# Edits to a minibinder against a Streptosporangiaceae DUF4240 protein

The starting design was a 72-residue, three-helix minibinder set against a DUF4240 domain-containing protein from Streptosporangiaceae. All structures and outcomes here were computed, not measured.

Target: MGKTDSLAGHLRARARWRLDRVQRADDGWNARCALALLDAASYVHELPEDDPLIVALEQAGCFGPYGVGDFQPGEAVAKLIDFWHSGEPWELLTAIPPVARGEAVPTRR

Starting design: NEELFEAIMNSPHITKENVQIMIDFIKKRLKEAIEAGDEEEAEYFEDMLELLFEVYGILEAEEEAEEEAANQ

Predicted structure:
């Protein structure tokens, strides 16, 4: 399984998790998040394995060891993805490396 | 639902497959609402499904038009 396939698979899984939680009271939040994640999955699925955005994610440590290549987000990156709700998919990908390196403000306290 | 419709139609990489995934899950949510007797929730999901079916049809028509153009 390639890196783009693994990333797209993660994005689709989180979109499905969101869709399972759609309800009238959420004012469309879960559906919009799911849509944005599915949109991003489609974008990523079409990227070559050597796309600069994929390389940047690899250099930030988002993929498993040599020969596996599965997407392995840390907690901060997983959270960034789960709250993705609008914008171009490339914006999500460009935000991941800084978050993976800990450049975002820690919120665990 | 107008916000969701516009979001879908403005999504640059949306596909029929993505919309079908949404349809499948909202059908499940509708079934759950009906079984729970939650009429307001069921109506909400029925409205959402109607919207998703419309979007699916638009994407299908765009696909057919592109194929006809390629075939002359």
């Amino acid at each position: 399984m390639g890196k783009t396939d693994s990333l797209a698979g993660h994005l689709r899984a989180r979109a499905r998790w969101r869709l399972d939680r759609v309800q009238r009271a959420d004012d469309g939040w879960n559906a919009r998040c799911a849509l944005a994640l599915l949109d991003a999955a489609s974008y990523v699925h079409e990227l070559p394995e050597d796309d600069p955005l994929i390389v940047a994610l690899e250099q930030a440590g988002c993929f498993g060891p040599y020969g596996v290549g599965d997407f392995q987000p840390g907690e901060a990156v997983a959270k960034l993805i789960d709250f993705w709700h609008s914008g171009e998919p490339w914006e999500l990908l460009t935000a991941i490396p800084p978050v993976a390196r800990g450049e975002a403000v820690p919120t665990r306290r | 639902n107008e916000e969701l419709f516009e979001a879908i139609m403005n999504s640059p990489h949306i596909t029929k497959e993505n919309v079908q995934i949404m349809i499948d899950f909202i059908k499940k949510r509708l079934k759950e609402a009906i079984e729970a007797g939650d009429e307001e929730e069921a109506e909400y999901f029925e409205d959402m499904l109607e919207l998703l079916f419309e979007v699916y049809g638009i994407l299908e028509a765009e696909e057919e038009a592109e194929e006809e153009a390629a075939n002359q």

The binder's first helix lay against target Ala31, Arg32 and Leu35, and the following loop formed backbone hydrogen bonds to target Asp39. Its second helix covered target Leu19, Leu35 and Leu38 and placed basic side chains beside target Asp20. Its third helix met the target loop from Val22 to Arg24.

## 1. E40R

Binder Glu40, in the third helix, formed a salt bridge with target Arg24. When E40R was examined, predicted binding was essentially unaffected, and the starting design remained the running best.

Arg40 still lay against target Arg24 despite their like charges. The salt bridge was probably dispensable, although contacts gained elsewhere may have compensated.

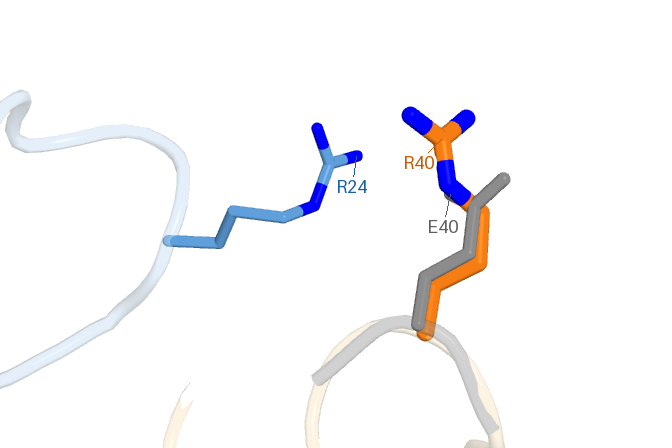
E40R beside target Arg24, with the old side chain gray, the new one orange and the target blue. These views use one predicted model apiece and draw its polar contacts as dashes; the text counts only contacts that most of the models share.

## 2. T15R and E40P

Binder Thr15, in the loop, grazed target Ser42, while Glu40 paired with target Arg24. Given T15R and E40P, the binder was expected to bind about as before, and neither edit was kept.

Arg15 gained a salt bridge with target Glu46, while Pro40 scarcely reached target Arg24. The effects may have cancelled, or both may have been small.

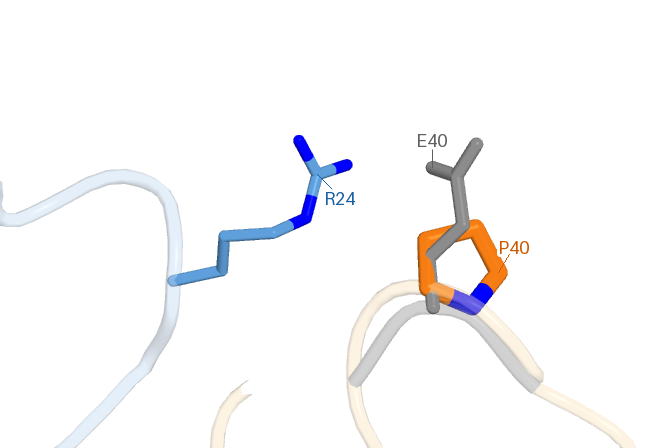
E40P beside target Arg24.

## 3. E17D and V55A

Binder Glu17 and Val55, in the second and third helices, had no consistent target contacts. The variant with E17D and V55A was predicted to perform better than the running best, and replaced it.

Neither shorter side chain engaged the target. Elsewhere, binder His13 gained a backbone hydrogen bond to target Ser42 and binder Ile14 settled against target Leu35 and Leu38, while other contacts with target Arg32 and Leu38 lapsed. The loop may have seated better, but neither edit could be credited alone.

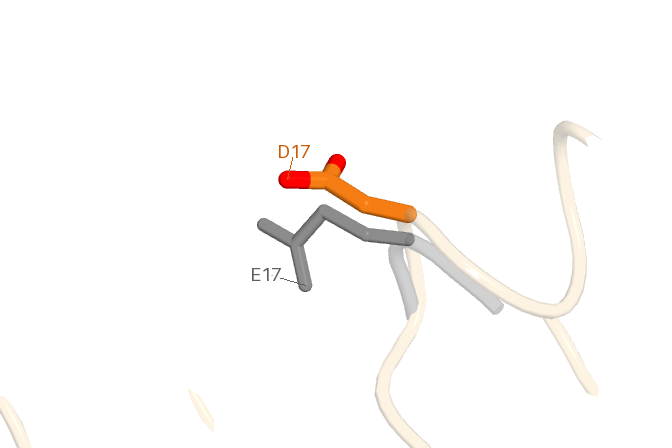
E17D, with no target residue near enough to draw.

## 4. P12I and K28S

Binder Pro12, in the loop, brushed target Asp39 and Glu88, and Lys28, in the second helix, formed a salt bridge with target Asp20. The binder was altered by P12I and K28S. Its modelled grip loosened, and the pair was dropped.

Ile12 kept the same marginal contacts, but Ser28 was too short to reach target Asp20. The lost charge pair was a plausible cause, though removing proline could also have made the loop more flexible.

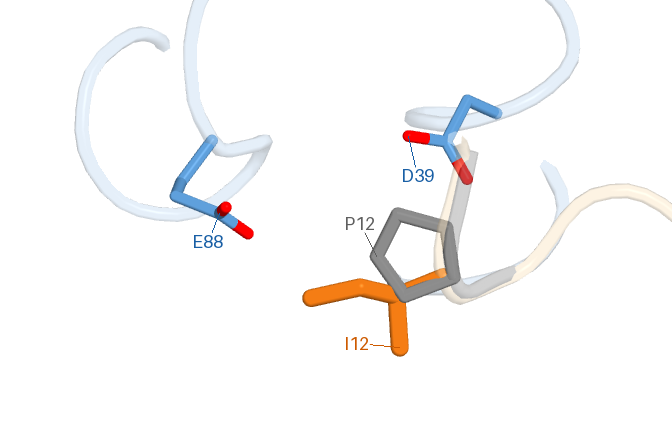
P12I near target Asp39 and Glu88.

## 5. H13M

Binder His13, in the loop, rested against target Asp39, Tyr43 and Pro89, with backbone hydrogen bonds to target Asp39 and Ser42. The H13M change hurt predicted binding and was not kept.

Met13 touched target Asp39, Ser42 and Tyr43 but lost the Pro89 contact and the Ser42 hydrogen bond. Binder Ile14 also left target Leu38. A flexible chain apparently fitted here less well than the compact ring.

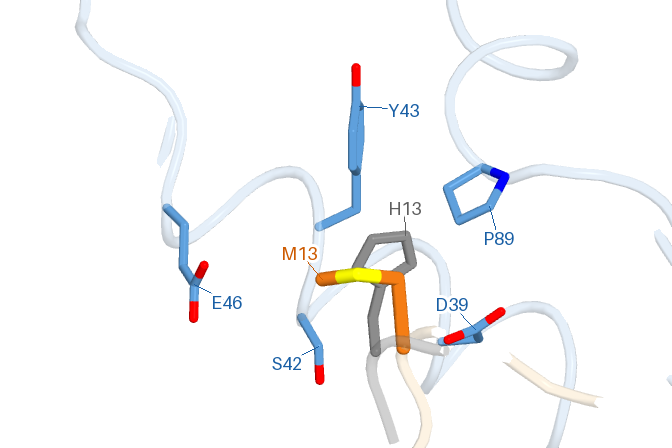
H13M among target Asp39, Ser42, Tyr43, Glu46 and Pro89.

## 6. E41L

Binder Glu41, in the third helix, lay against target Gln23 and Arg24, pairing with the arginine's charge and hydrogen bonding to its backbone. When E41L was examined, computed binding was greatly diminished, so glutamate stayed.

Leu41 could form neither polar interaction and only skimmed those residues. The distant binder His13 and Ile14 also lost contacts, suggesting that the carboxylate helped position the whole binder.

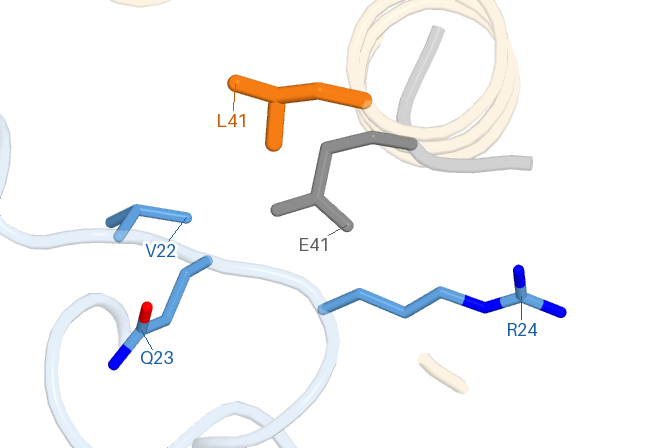
E41L beside target Val22, Gln23 and Arg24.

## 7. N18G

Binder Asn18, in the second helix, contacted target Leu38 and hydrogen bonded to target Ser42. Given N18G, the binder was expected to bind better, and this variant became the running best.

Gly18 hardly touched target Leu38, and no new contact explained the gain. Removing the side chain may have eased crowding against the target helix.

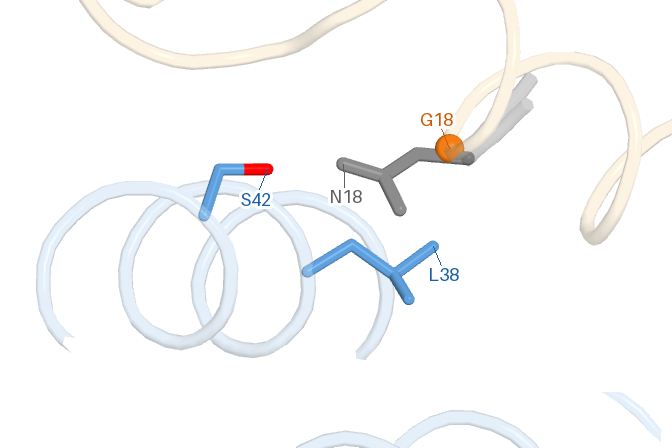
N18G beside target Leu38 and Ser42.

## 8. H13R and T15S

In the binder loop, His13 engaged target Asp39, Ser42, Tyr43 and Pro89, and Thr15 lightly touched target Ser42. The variant with H13R and T15S was predicted to perform far worse than the running best and was discarded.

Arg13 formed salt bridges with target Asp39 and Glu88, but binder positions 13 and 14 lost their backbone hydrogen bonds to that aspartate. Ser15 made no lasting contact, and binder Met22 left target Leu35. The new charge pairs apparently could not offset a disturbed loop, to which either edit might have contributed.

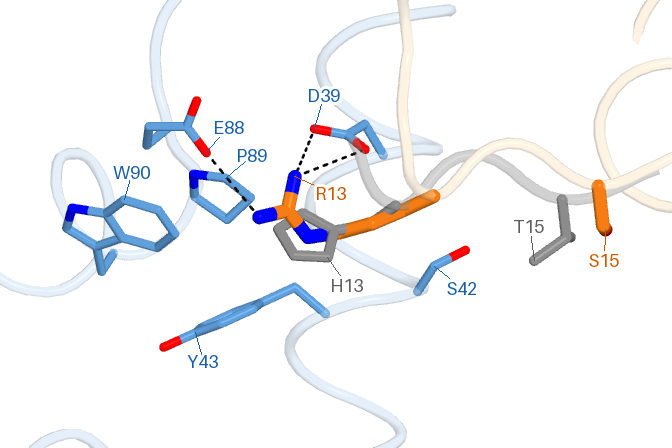
H13R and T15S with target Asp39, Ser42, Tyr43, Glu88, Pro89 and Trp90.

## 9. I14F

Binder Ile14, in the loop, nestled against target Leu35 and Leu38, its backbone hydrogen bonded to target Asp39. Altering the binder by I14F greatly loosened its predicted grip, and isoleucine was retained.

Phe14 kept these interactions and also pressed on target Asp39, so lost contacts did not explain the result. The rigid ring may have been too bulky for the site.

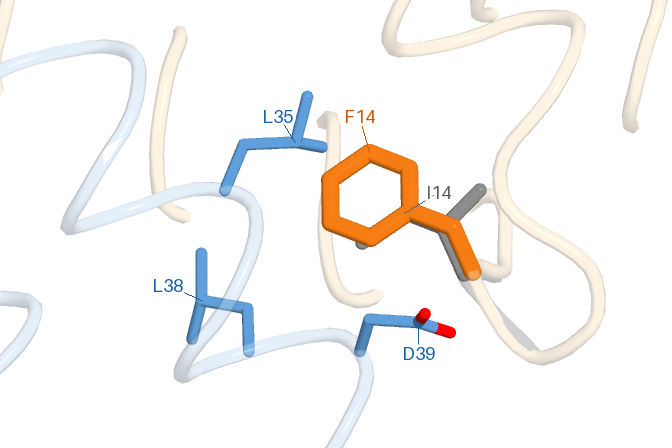
I14F against target Leu35, Leu38 and Asp39.

## 10. S11T

Binder Ser11, in the loop, sat against target Asp39. The S11T change hurt modelled binding and was left out.

Thr11 kept that contact and added one with target Leu35. The contacts showed no clear defect, but a branched side chain may have strained the loop.

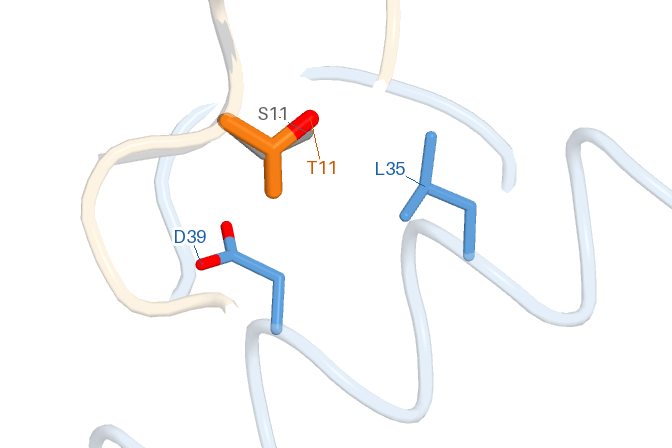
S11T beside target Leu35 and Asp39.

## 11. G18F and R29Y

In the binder's second helix, Gly18 grazed target Leu38, while Arg29 lay on target Asp20 and hydrogen bonded to the backbone of target Val22. G18F and R29Y were examined together. Predicted binding was sharply diminished, and both were rejected.

The binder could not be placed reliably, leaving the new contacts unknown. Phe18 might have crowded the target helix, and Tyr29 lacked the positive charge suited to target Asp20, but their effects were inseparable.

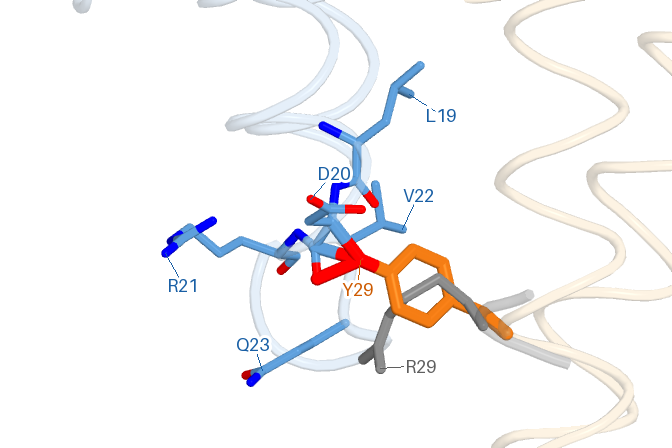
R29Y with target Leu19, Asp20, Arg21, Val22 and Gln23.

## 12. H13Q

Binder His13 held its ring against target Asp39, Tyr43 and Pro89, with its backbone bonded to target Asp39 and Ser42. Given H13Q, the binder was expected to bind worse, so histidine stayed.

Gln13 preserved everything except the hydrogen bond to target Ser42. Methionine had also lost that bond, whereas arginine had kept it, so histidine's shape probably mattered beyond any single bond.

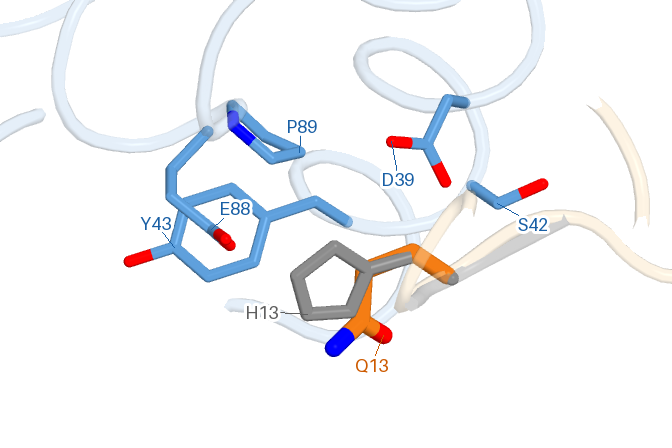
H13Q among target Asp39, Ser42, Tyr43, Glu88 and Pro89.

## 13. H13R and F25E

Binder His13 occupied its site by target Asp39 and Tyr43, and Phe25, in the second helix, covered target Arg16, Leu19 and Asp20. The variant with H13R and F25E was predicted to perform worse than the running best and was set aside.

Arg13 paired with target Asp39 and Glu88, this time keeping its backbone bonds, but binder Ile14 again lost its bond to that aspartate. Glu25 still touched target Arg16 and Leu19 while bringing negative charge near target Asp20. Loop disturbance, repulsion or both could have been responsible.

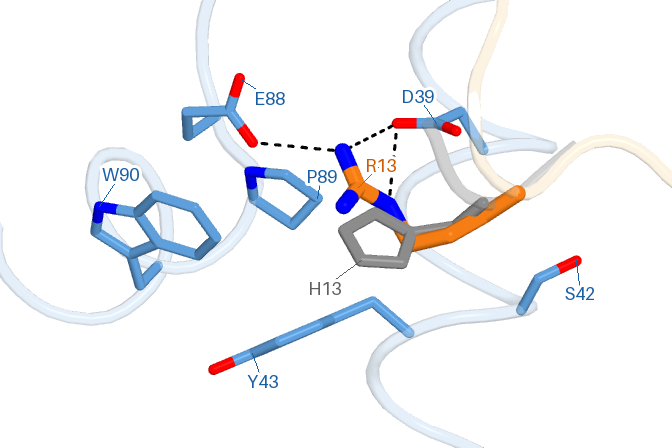
H13R with target Asp39, Ser42, Tyr43, Glu88, Pro89 and Trp90.

## 14. K16S and L51V

Binder Lys16 and Leu51, in the second and third helices, made no persistent contact with the target. The binder was altered by K16S and L51V. Its computed grip tightened, and both edits were carried forward.

Ser16 and Val51 also stayed off the interface, and binder Leu4 lost its contact with target Ala31. The contacts did not account for the improvement.

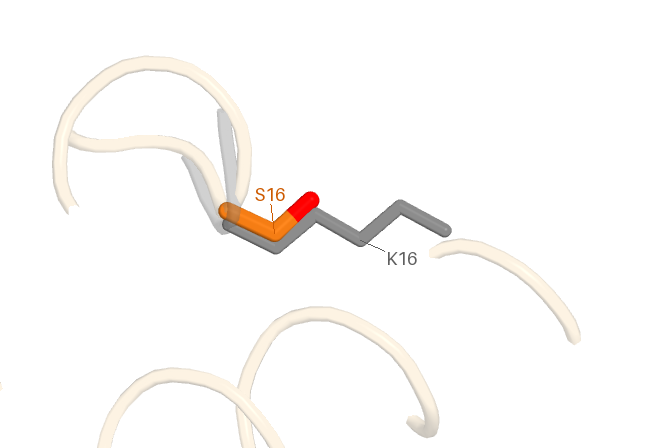
K16S, with no target residue within drawing distance.

## 15. P12K and R29S

Binder Pro12 skimmed target Asp39 and Glu88, and Arg29 engaged target Asp20 and the backbone of target Val22. Together, P12K and R29S severely hurt predicted binding, and neither was adopted.

The binder took a different pose, in which neither new residue held a contact. Losing the arginine's reach and charge may have released the second helix, although replacing the loop proline could also have mattered.

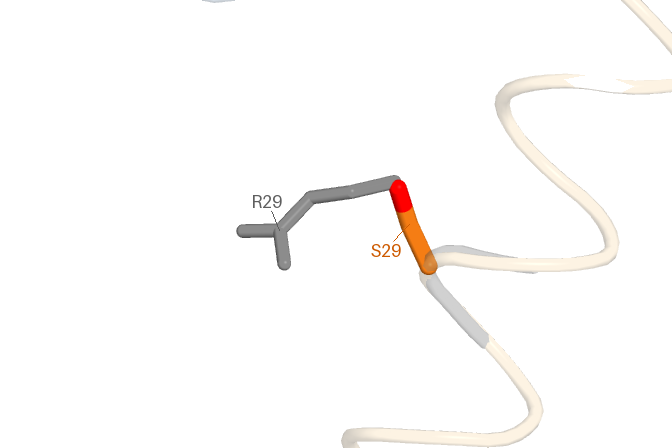
R29S, with the old binder overlaid on the new pose and no target residue near enough to draw.

## 16. E50R

Binder Glu50, in the third helix, had no regular partner on the target. When E50R was examined, modelled binding was largely unaffected, and the running best stood.

Arg50 likewise stayed clear of the target, which probably explained why the charge reversal was tolerated.

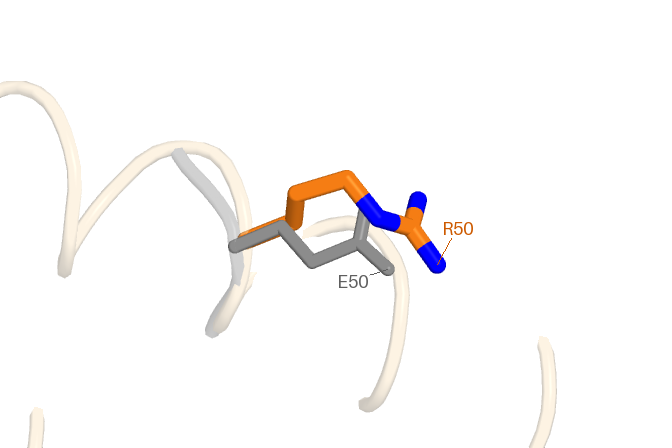
E50R, with no target residue close enough to show.

## 17. M48L

Binder Met48, in the third helix, rested on target Val22. Given M48L, the binder was expected to bind much the same, and methionine was retained.

Leu48 only brushed target Val22. Close packing here seemed unnecessary, perhaps because binder Ile26 and Phe45 also covered that valine.

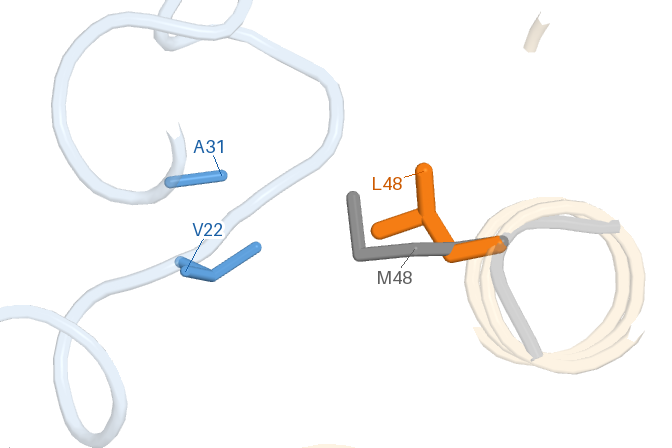
M48L near target Val22 and Ala31.

## The final design and what the predictions favored

The best design overall carried K16S, E17D, N18G, L51V and V55A. It was predicted to bind far better than the start, with a confidently modelled interface.

Final design: NEELFEAIMNSPHITSDGVQIMIDFIKKRLKEAIEAGDEEEAEYFEDMLEVLFEAYGILEAEEEAEEEAANQ

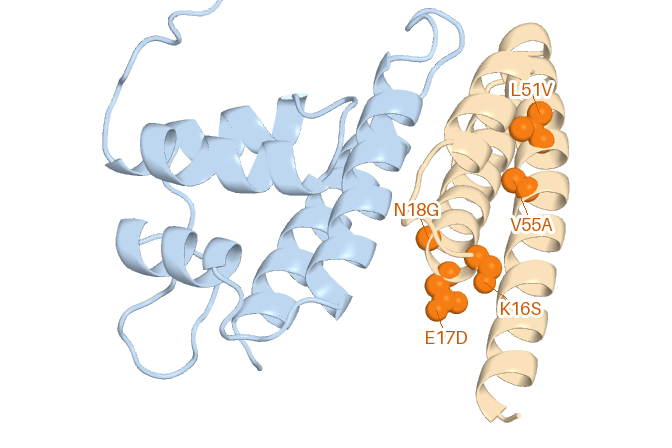
The final complex, with the target pale blue, the binder pale orange and side chains that differ from the start as orange spheres.

The predictions favored a binder loop with its backbone bonded to target Asp39 and Ser42, carrying a small Ser11, a compact His13 ring and an aliphatic Ile14. Nearby, glycine was preferred to asparagine at binder position 18. Beside target Arg24, the carboxylate of binder Glu41 appeared important, whereas binder positions 40, 48 and 50 tolerated the substitutions tried.

Paired edits gave more tentative support to binder Pro12, to long, basic Lys28 and Arg29 near target Asp20, to aromatic Phe25, and to shorter side chains off the interface at binder positions 16, 17, 51 and 55. Binder Ile8, Ile21, Met22, Ile26, Tyr44 and Phe45 supplied further packing but were never varied.

The predictions argued against enlarging binder positions 11 and 14, replacing His13 or putting leucine at 41. Less certainly, they also disfavored bulk at binder position 18, an acid at 25 and loss of the positive charges facing target Asp20.